# Side-chain swaps in a minibinder against a staphylococcal NTF2 family protein

The target, a nuclear transport factor 2 (NTF2) family protein from Staphylococcus: MPYISLLNSWKNHDIKTIENMLDDNVVIYYFNDLGEAQQLNKSTLLSMLKKRMQQVQTNERLQWNFEIIHRATLNDQNMIIFYTYSYENPDYFKTKKTLITMTFKNNGVNENHQIKTIYITPNVKDITE

The starting minibinder, 63 residues long: MLPIFVLKRKKDGGLEFVNLKTGKIVEASPEELKKGKFNPFKSKNLSEEKEEKIKEEVKKQLQ

This is the structural model for those sequences.
Amino acid sequence: MPYISLLNSWKNHDIKTIENMLDDNVVIYYFNDLGEAQQLNKSTLLSMLKKRMQQVQTNERLQWNFEIIHRATLNDQNMIIFYTYSYENPDYFKTKKTLITMTFKNNGVNENHQIKTIYITPNVKDITE
Amino acid sequence: MLPIFVLKRKKDGGLEFVNLKTGKIVEASPEELKKGKFNPFKSKNLSEEKEEKIKEEVKKQLQ
Repeated sequence: MPYISLLNSWKNHDIKTIENMLDDNVVIYYFNDLGEAQQLNKSTLLSMLKKRMQQVQTNERLQWNFEIIHRATLNDQNMIIFYTYSYENPDYFKTKKTLITMTFKNNGVNENHQIKTIYITPNVKDITE
Repeated sequence: MLPIFVLKRKKDGGLEFVNLKTGKIVEASPEELKKGKFNPFKSKNLSEEKEEKIKEEVKKQLQ
């Protein structure tokens, strides 16, 4: 399951493995702090992730949390939808979560270059019925 | 302060993604999710009645 390798690399701050899992032409959409959609390239995403990893490393109160919402597998494609957050606030309903959707395409060999699309929405409130 | 975005996880397994700033809604049924179809950045035209009902339900659940 390629998403397990991604999340483990994320938890371990293994930016190199994450970089190798991203397709060179990965399509990344991101909602900014104003709620506006913008497109990122691979290097910008990695810079943002690296900066956030440094913040988590330097603050013992922060740790990565991942919450899987949905997983789908169809033929050689996988989609995962999950929350991530890295702040110490214990009030789960007041914490700002980042919603991430990723699609992977299996290459039959390894986990390299499998991540084809990433949708990133910060500041999401979860409502579960 | 209200969040900008809401993700509602429905009992049937579907998802509703709501942008409270623009009022736009992205919906994915359980069947669409099984097929790997969910894009929060894709604008879909729901009927105005359905959109207003969803917005009202979400706002009530936030209060």

The site lay mostly on the target's β-strands. The binder's first strand paired, backbone to backbone, with the target's C-terminal stretch from Lys125 to Glu129. Its second strand placed Phe17 against target Phe31, Leu99 and Thr121, while a binder loop carrying Phe38 and Phe41 reached from target Met79 and Ile81 to an aromatic patch around Tyr29 and Tyr119.

The structures and binding outcomes here are all predictions, with no measurements behind them. In each round, a script made one or two swaps in the running best, beginning with the starting design.

## The aromatic patch and its rim

Round 1 combined K34V and F41M. Binder Lys34, in the first helix, only grazed target His70 and Ala72, whereas Phe41 rested on target Tyr29, Tyr30, Phe31, Ala37 and Tyr119. The pair was predicted to weaken binding and was dropped. Val34 stayed peripheral, Met41 no longer reached target Tyr30, and binder Lys8 lost its salt bridge to target Glu129. A flexible methionine may fit an aromatic patch less well than a flat ring, but the two swaps could not be separated.

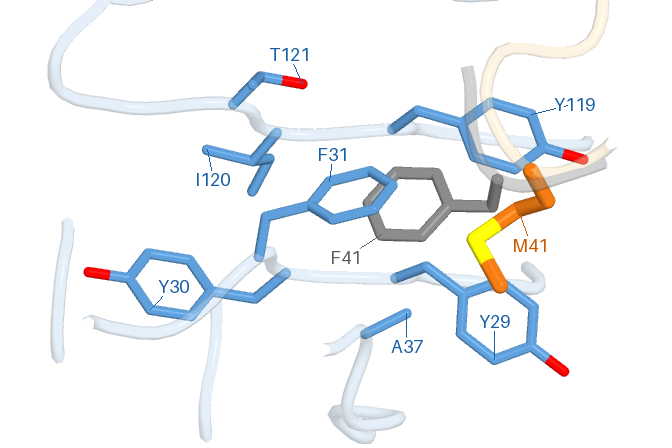
F41M beside target Tyr29, Phe31 and Tyr119, with the old side chain gray, the new one orange and target residues blue. These views use one predicted model apiece and draw its polar contacts as dashes; the text counts only contacts that most of the models share.

Round 2 tried K21R, at a binder loop lysine that brushed target Leu34. The swap was predicted to be harmless, though no improvement, so the running best stood. Arg21 lay against target Leu34 and hydrogen-bonded to its backbone. At the rim of an interface, such a bond probably does little more than replace one to water.

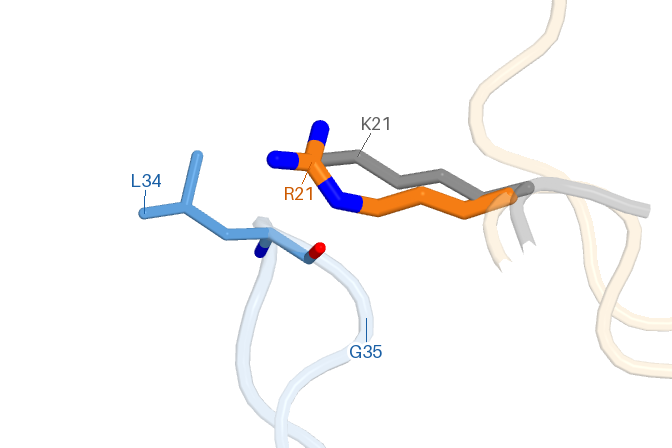
K21R next to target Leu34 and Gly35.

In round 3, F5S removed a first-strand ring that touched target Phe31, Gly35, Thr121 and Val124. Predicted binding was about unchanged, and Phe5 stayed. Ser5 gave up that packing but kept the backbone bond to target Lys125, and both it and binder Ile4 made backbone bonds to target Asn123. Longer strand pairing may have compensated for the missing ring.

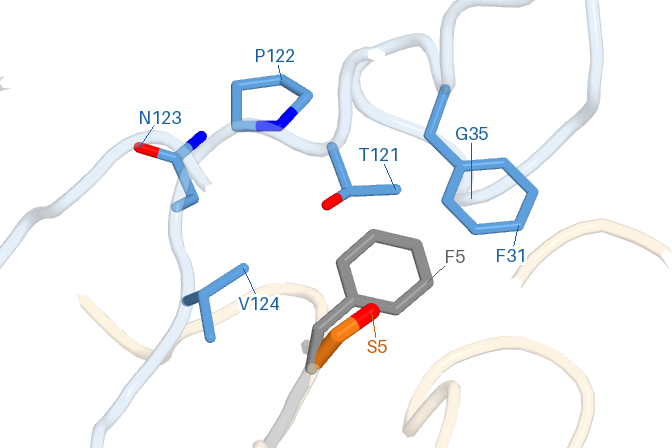
F5S among target Phe31, Gly35, Thr121 and Val124.

Round 4 paired K8L with F38I. Binder Lys8, on the first strand, lay along target Ile127 and formed the salt bridge to Glu129, while binder Phe38 covered target Met79 and Ile81. The predicted effect was negative, and neither swap was kept. Leu8 touched target Ile127, Thr128 and Glu129 without the charge pairing, and Ile38 reached only target Met79. Poorer coverage of that hydrophobic spot was a plausible cause, although neither swap was tested alone.

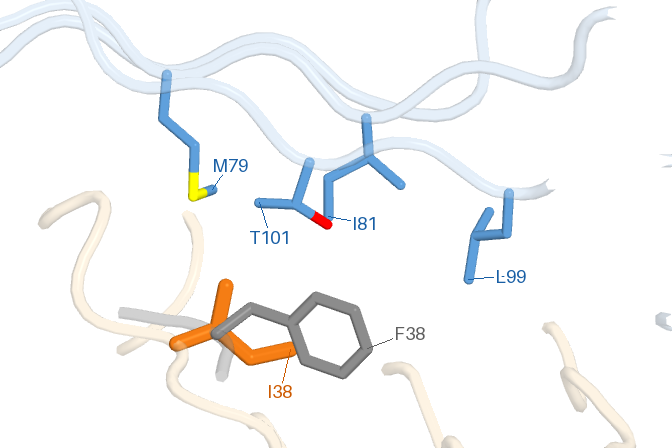
F38I facing target Met79, Ile81, Leu99 and Thr101.

## The margins of the interface

Round 5 brought G36W and L62F. Binder Gly36 sat in a loop just within reach of target Ala72 and Met79, and Leu62, in the second helix, had no consistent target contact. By the model, this variant was much less likely to bind, and it was discarded. It could not be placed reliably on the target, so its contacts were unknown. Either larger side chain might have disturbed the binder's own structure; glycine in particular allows loop shapes that are difficult for other residues.

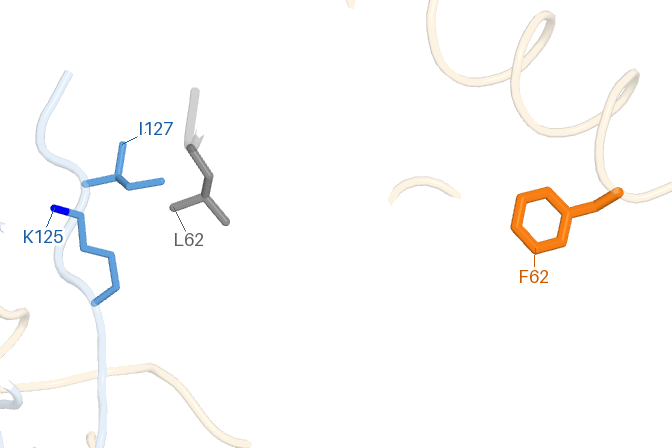
L62F near target Lys125 and Ile127, with the variant overlaid on the earlier design's pose.

Round 6 was N19S, at a second-strand asparagine in faint contact with target Phe31 and Gly35. The predicted effect was neutral, and the swap was not adopted. Ser19 made no lasting contact with the target, which suggested that the asparagine had contributed little in this design.

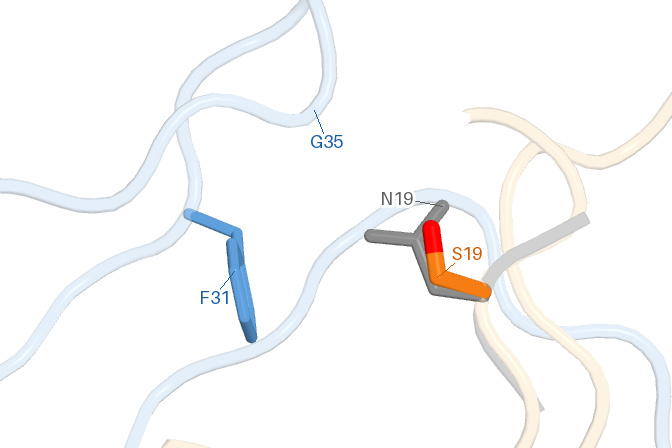
N19S near target Phe31 and Gly35.

## The paired strand and the Phe41 loop

Round 7 joined V6D to F41Q. Binder Val6 leaned on target Ile127 from the first strand, and Phe41 occupied the aromatic patch. A large predicted loss ruled the pair out. Asp6 still touched target Ile127, Gln41 kept the patch contacts except target Tyr30, and binder Arg9 lost its backbone bond to target Ile127. Both swaps put polar groups against largely nonpolar surfaces, where shedding water is costly, so either or both could have been responsible.

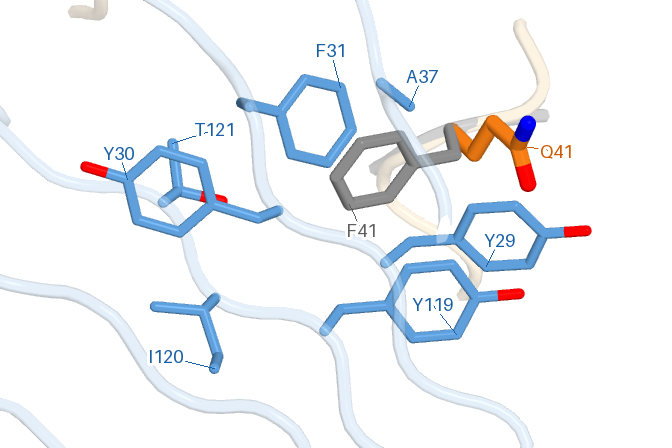
F41Q against target Tyr29, Phe31, Ala37 and Tyr119.

Round 8 tested V6I, adding one carbon to the binder valine that touched target Ile127. The model found this about as likely to bind as the running best, which kept its valine. Ile6 reached target Lys125 as well as Ile127, while binder Lys8 slipped off Ile127. One small contact seemed to have been traded for another.

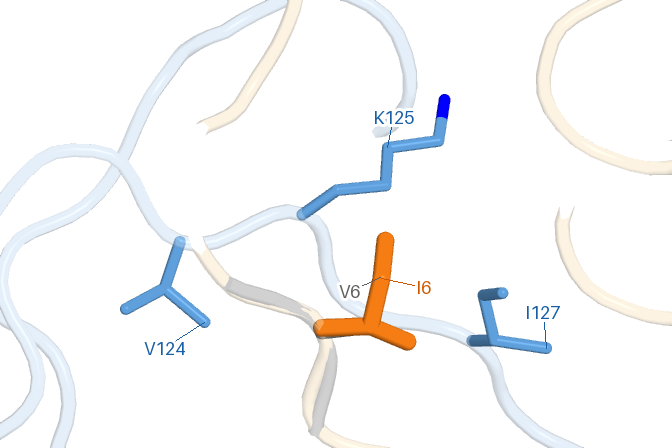
V6I alongside target Val124, Lys125 and Ile127.

In round 9, F41W enlarged the binder ring that sat among target Tyr29, Tyr30, Phe31, Ala37 and Tyr119. It was predicted to be very harmful and was rejected. Trp41 retained all those partners except Tyr30, a change too modest to explain the size of the loss. The double ring was perhaps too bulky to sit comfortably there.

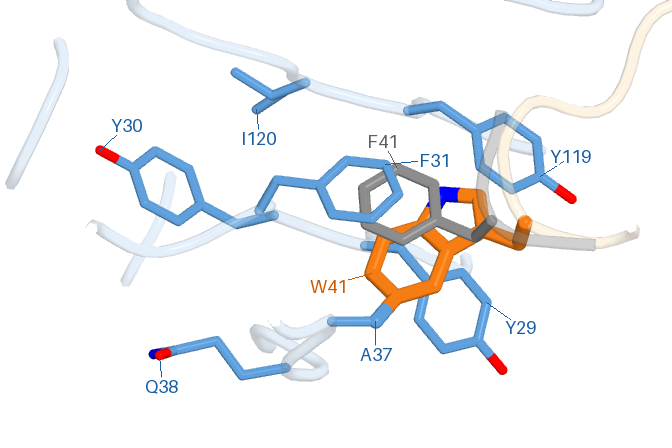
F41W with target Tyr29, Phe31, Ala37, Gln38 and Tyr119.

Round 10 made R9L and F41V together. Binder Arg9, on the first strand, formed salt bridges with target Glu67 and Asp126 and touched target Ile69 and Thr128; Phe41 filled the aromatic patch. Predicted binding weakened sharply, leaving the running best unchanged. No dependable bound arrangement emerged. Leucine cannot pair with acidic side chains and valine has much less reach than phenylalanine, so each swap offered a possible explanation.

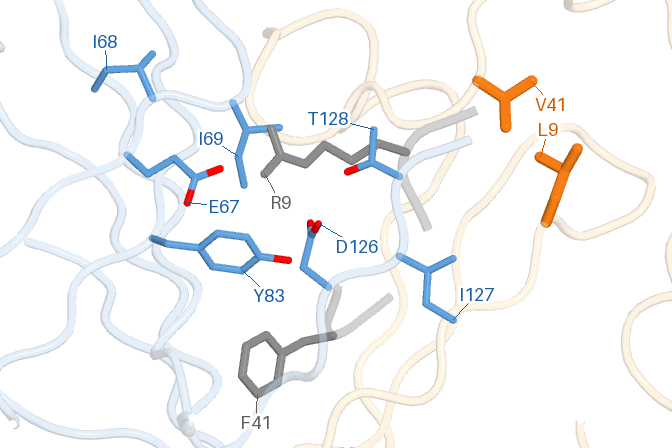
The R9L, F41V variant superimposed on the earlier design's pose, with target Glu67, Ile69, Asp126 and Thr128.

Round 11 introduced L7M. Binder Leu7 pressed against target Tyr83 and Leu99, with its backbone bonded to target Lys125 and Ile127. The result was a predicted loss, so leucine remained. Met7 kept those contacts and added target Ile69, but further along, binder Arg9 lost its backbone pairing with target Ile127 and Glu129, and binder Lys11 lost its bond to Glu129. The longer side chain may have shifted the strand enough to loosen that end.

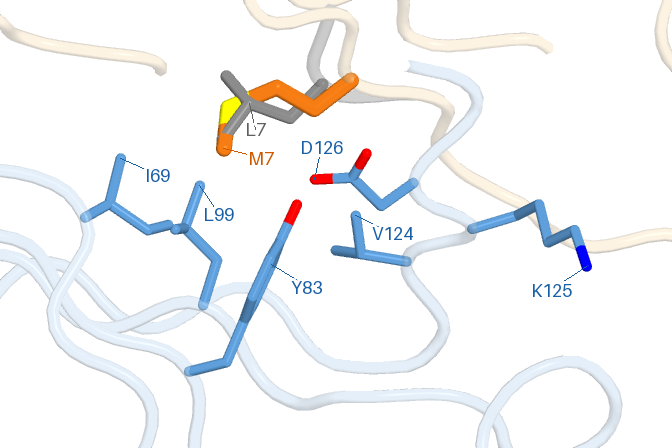
L7M beside target Ile69, Tyr83 and Leu99.

Round 12, F41Y, added a hydroxyl to the binder ring lying against target Tyr29, Tyr30, Phe31, Ala37 and Tyr119. This was predicted to be harmful and was not carried forward. Tyr41 preserved the packing and even came within hydrogen-bonding reach of the target backbone at Tyr29, Tyr30, Phe31 and Ile120. Backbone groups in strands often have partners already, so these bonds may not have repaid the cost of burying a hydroxyl. Taken with the other swaps here, this pointed to a snug, nonpolar site sized for phenylalanine.

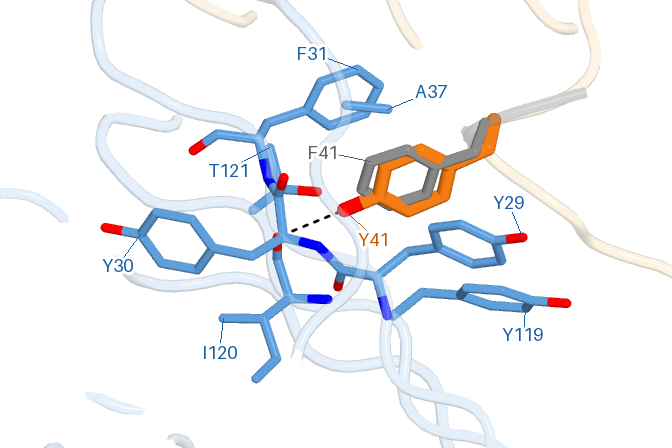
F41Y among target Tyr29, Tyr30, Phe31, Tyr119 and Ile120.

## The binder's strands and flanking helices

Round 13 combined F17Y and K34P. Binder Phe17 sat on target Phe31, Leu99 and Thr121, while binder Lys34 skimmed target His70 and Ala72. The predicted effect was strongly negative, and both swaps were dropped. The model gave no trustworthy placement for the variant. A hydroxyl in a mostly nonpolar contact and a proline in a helix were both plausible causes, and this round could not distinguish them.

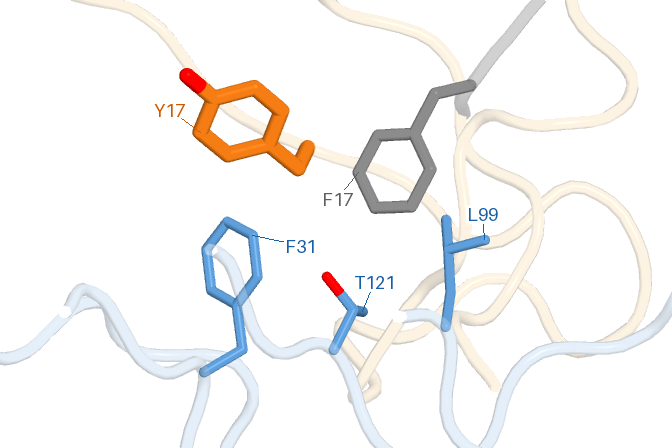
F17Y by target Phe31, Leu99 and Thr121, with the variant laid over the earlier design's pose.

Round 14 paired I4V with K8N. Binder Ile4, just before the first strand, lightly touched target Asp33, Gly35 and Asn123. Binder Lys8 lay on target Ile127 and was salt-bridged to target Glu129. The pair was predicted to strengthen binding, and this variant became the running best.

Val4 grazed only target Gly35, while Asn8 kept the lysine's partners and replaced the salt bridge with a hydrogen bond. Binder Lys10 now touched target Glu129, and binder Glu57 reached target Ile127. On the other hand, binder Glu16 came close to the like charge of Glu129, and binder Arg9 lost a hydrogen bond to target Thr128. A closer fit around the target's tail may have outweighed those costs. Neither swap could be credited alone, but the salt bridge was evidently dispensable.

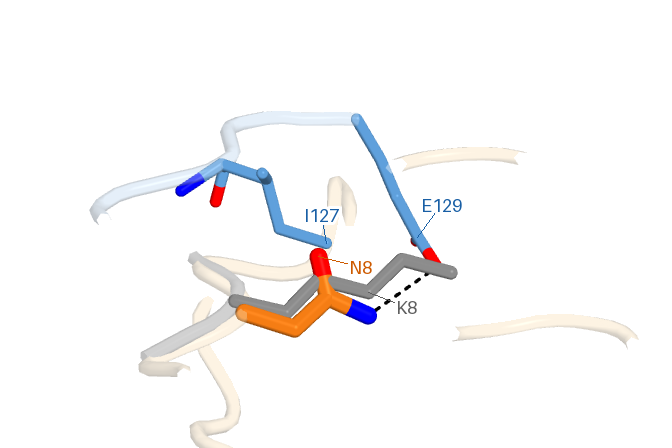
K8N next to target Ile127 and Glu129.

Round 15 applied F17Y by itself to the new running best, where Phe17 still contacted target Phe31, Leu99 and Thr121. The variant was far less likely to bind, by the model, and was set aside. Again there was no reliable complex to inspect. The hydroxyl alone was therefore enough in this background, probably because it lacked room or a polar partner.

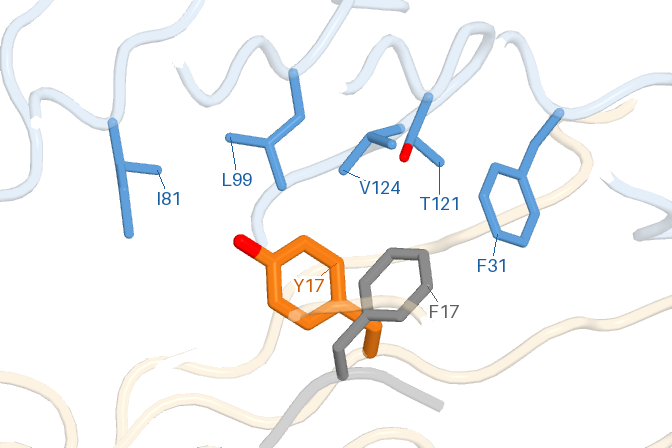
F17Y amid target Phe31, Ile81, Leu99, Thr121 and Val124.

Round 16 tried L62K, at the second-helix leucine that by then just brushed target Lys125. The predicted loss was large, and leucine was retained. The binder's position became uncertain, which so slight a contact did not explain. Leu62 may have helped hold the helix against the rest of the binder, or the new charge may have been repelled by target Lys125. A structural role would also fit round 5, although G36W confounded that result.

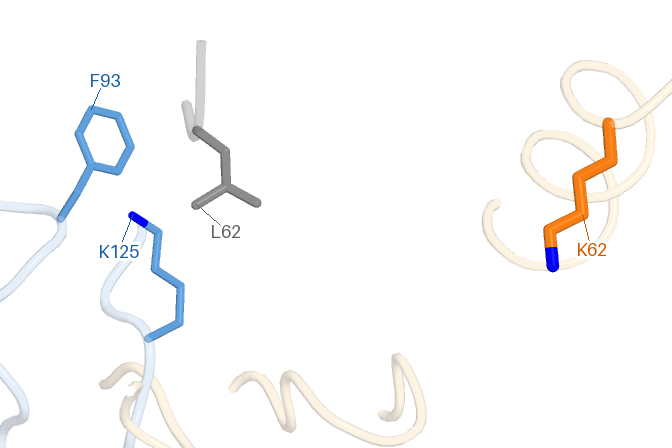
L62K near target Phe93 and Lys125, with the variant placed on the earlier design's pose.

Round 17 was F5Y, at the first-strand ring touching target Phe31, Gly35, Thr121 and Val124. It was predicted to be helpful and joined the running best. Tyr5 kept target Thr121 and Val124 but exchanged Phe31 and Gly35 for Asn32, hydrogen-bonding to its backbone. Binder Val4 and Asn19 gained contacts with target Asp33, binder Asn19 and Lys21 lost bonds to target Gly35 and Leu34 respectively, and binder Phe17 traded target Phe31 for Val124. Since serine had been neutral here, the ring alone seemed to matter little. The gain more likely came from holding a hydroxyl far enough out to reach the target backbone, along with the adjustments nearby.

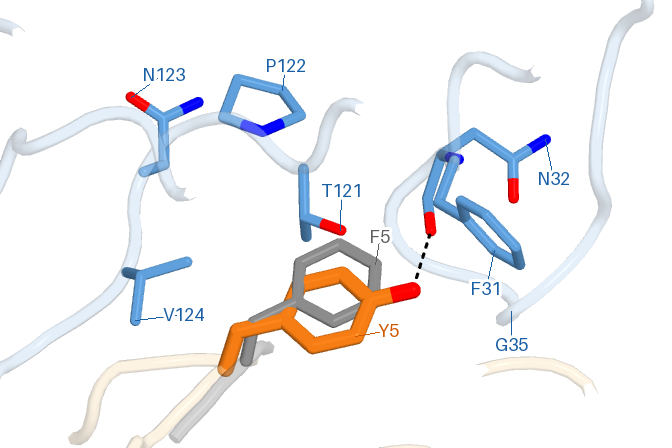
F5Y beside target Phe31, Asn32, Thr121 and Val124.

## The whole interface

The best design overall carried I4V, F5Y and K8N, and was predicted to bind better than the start, with a confidently modelled interface.

Its sequence: MLPVYVLNRKKDGGLEFVNLKTGKIVEASPEELKKGKFNPFKSKNLSEEKEEKIKEEVKKQLQ

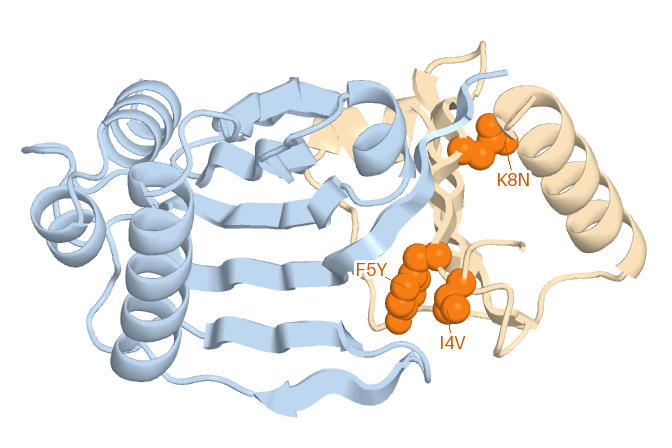
The final complex, with the target pale blue, the binder pale orange and the side chains changed by I4V, F5Y and K8N as orange spheres.

The predictions favored a binder strand paired with target Lys125 through Glu129. Along it, they preferred leucine to methionine at position 7, against target Tyr83 and Leu99, and accepted valine or isoleucine at 6, against target Ile127. Tyrosine at 5 suited the backbone of target Asn32, and Val4 with Asn8 was favored as a pair. Binder Arg9 near target Asp126 looked worth keeping, as did binder Phe38 over target Met79 and Ile81, though neither was changed alone.

The clearest preferences were for phenylalanine at binder position 17, against target Leu99 and Thr121, and at 41, in the patch formed by target Tyr29, Phe31 and Tyr119. The predictions argued against tyrosine at either position, tryptophan at 41 and lysine in place of binder Leu62, while conservative swaps at binder rim positions 19 and 21 made little difference. Extra contacts did not reliably bring a predicted gain: an added hydroxyl was favored at position 5, but disfavored where the target appeared to need a plain nonpolar ring.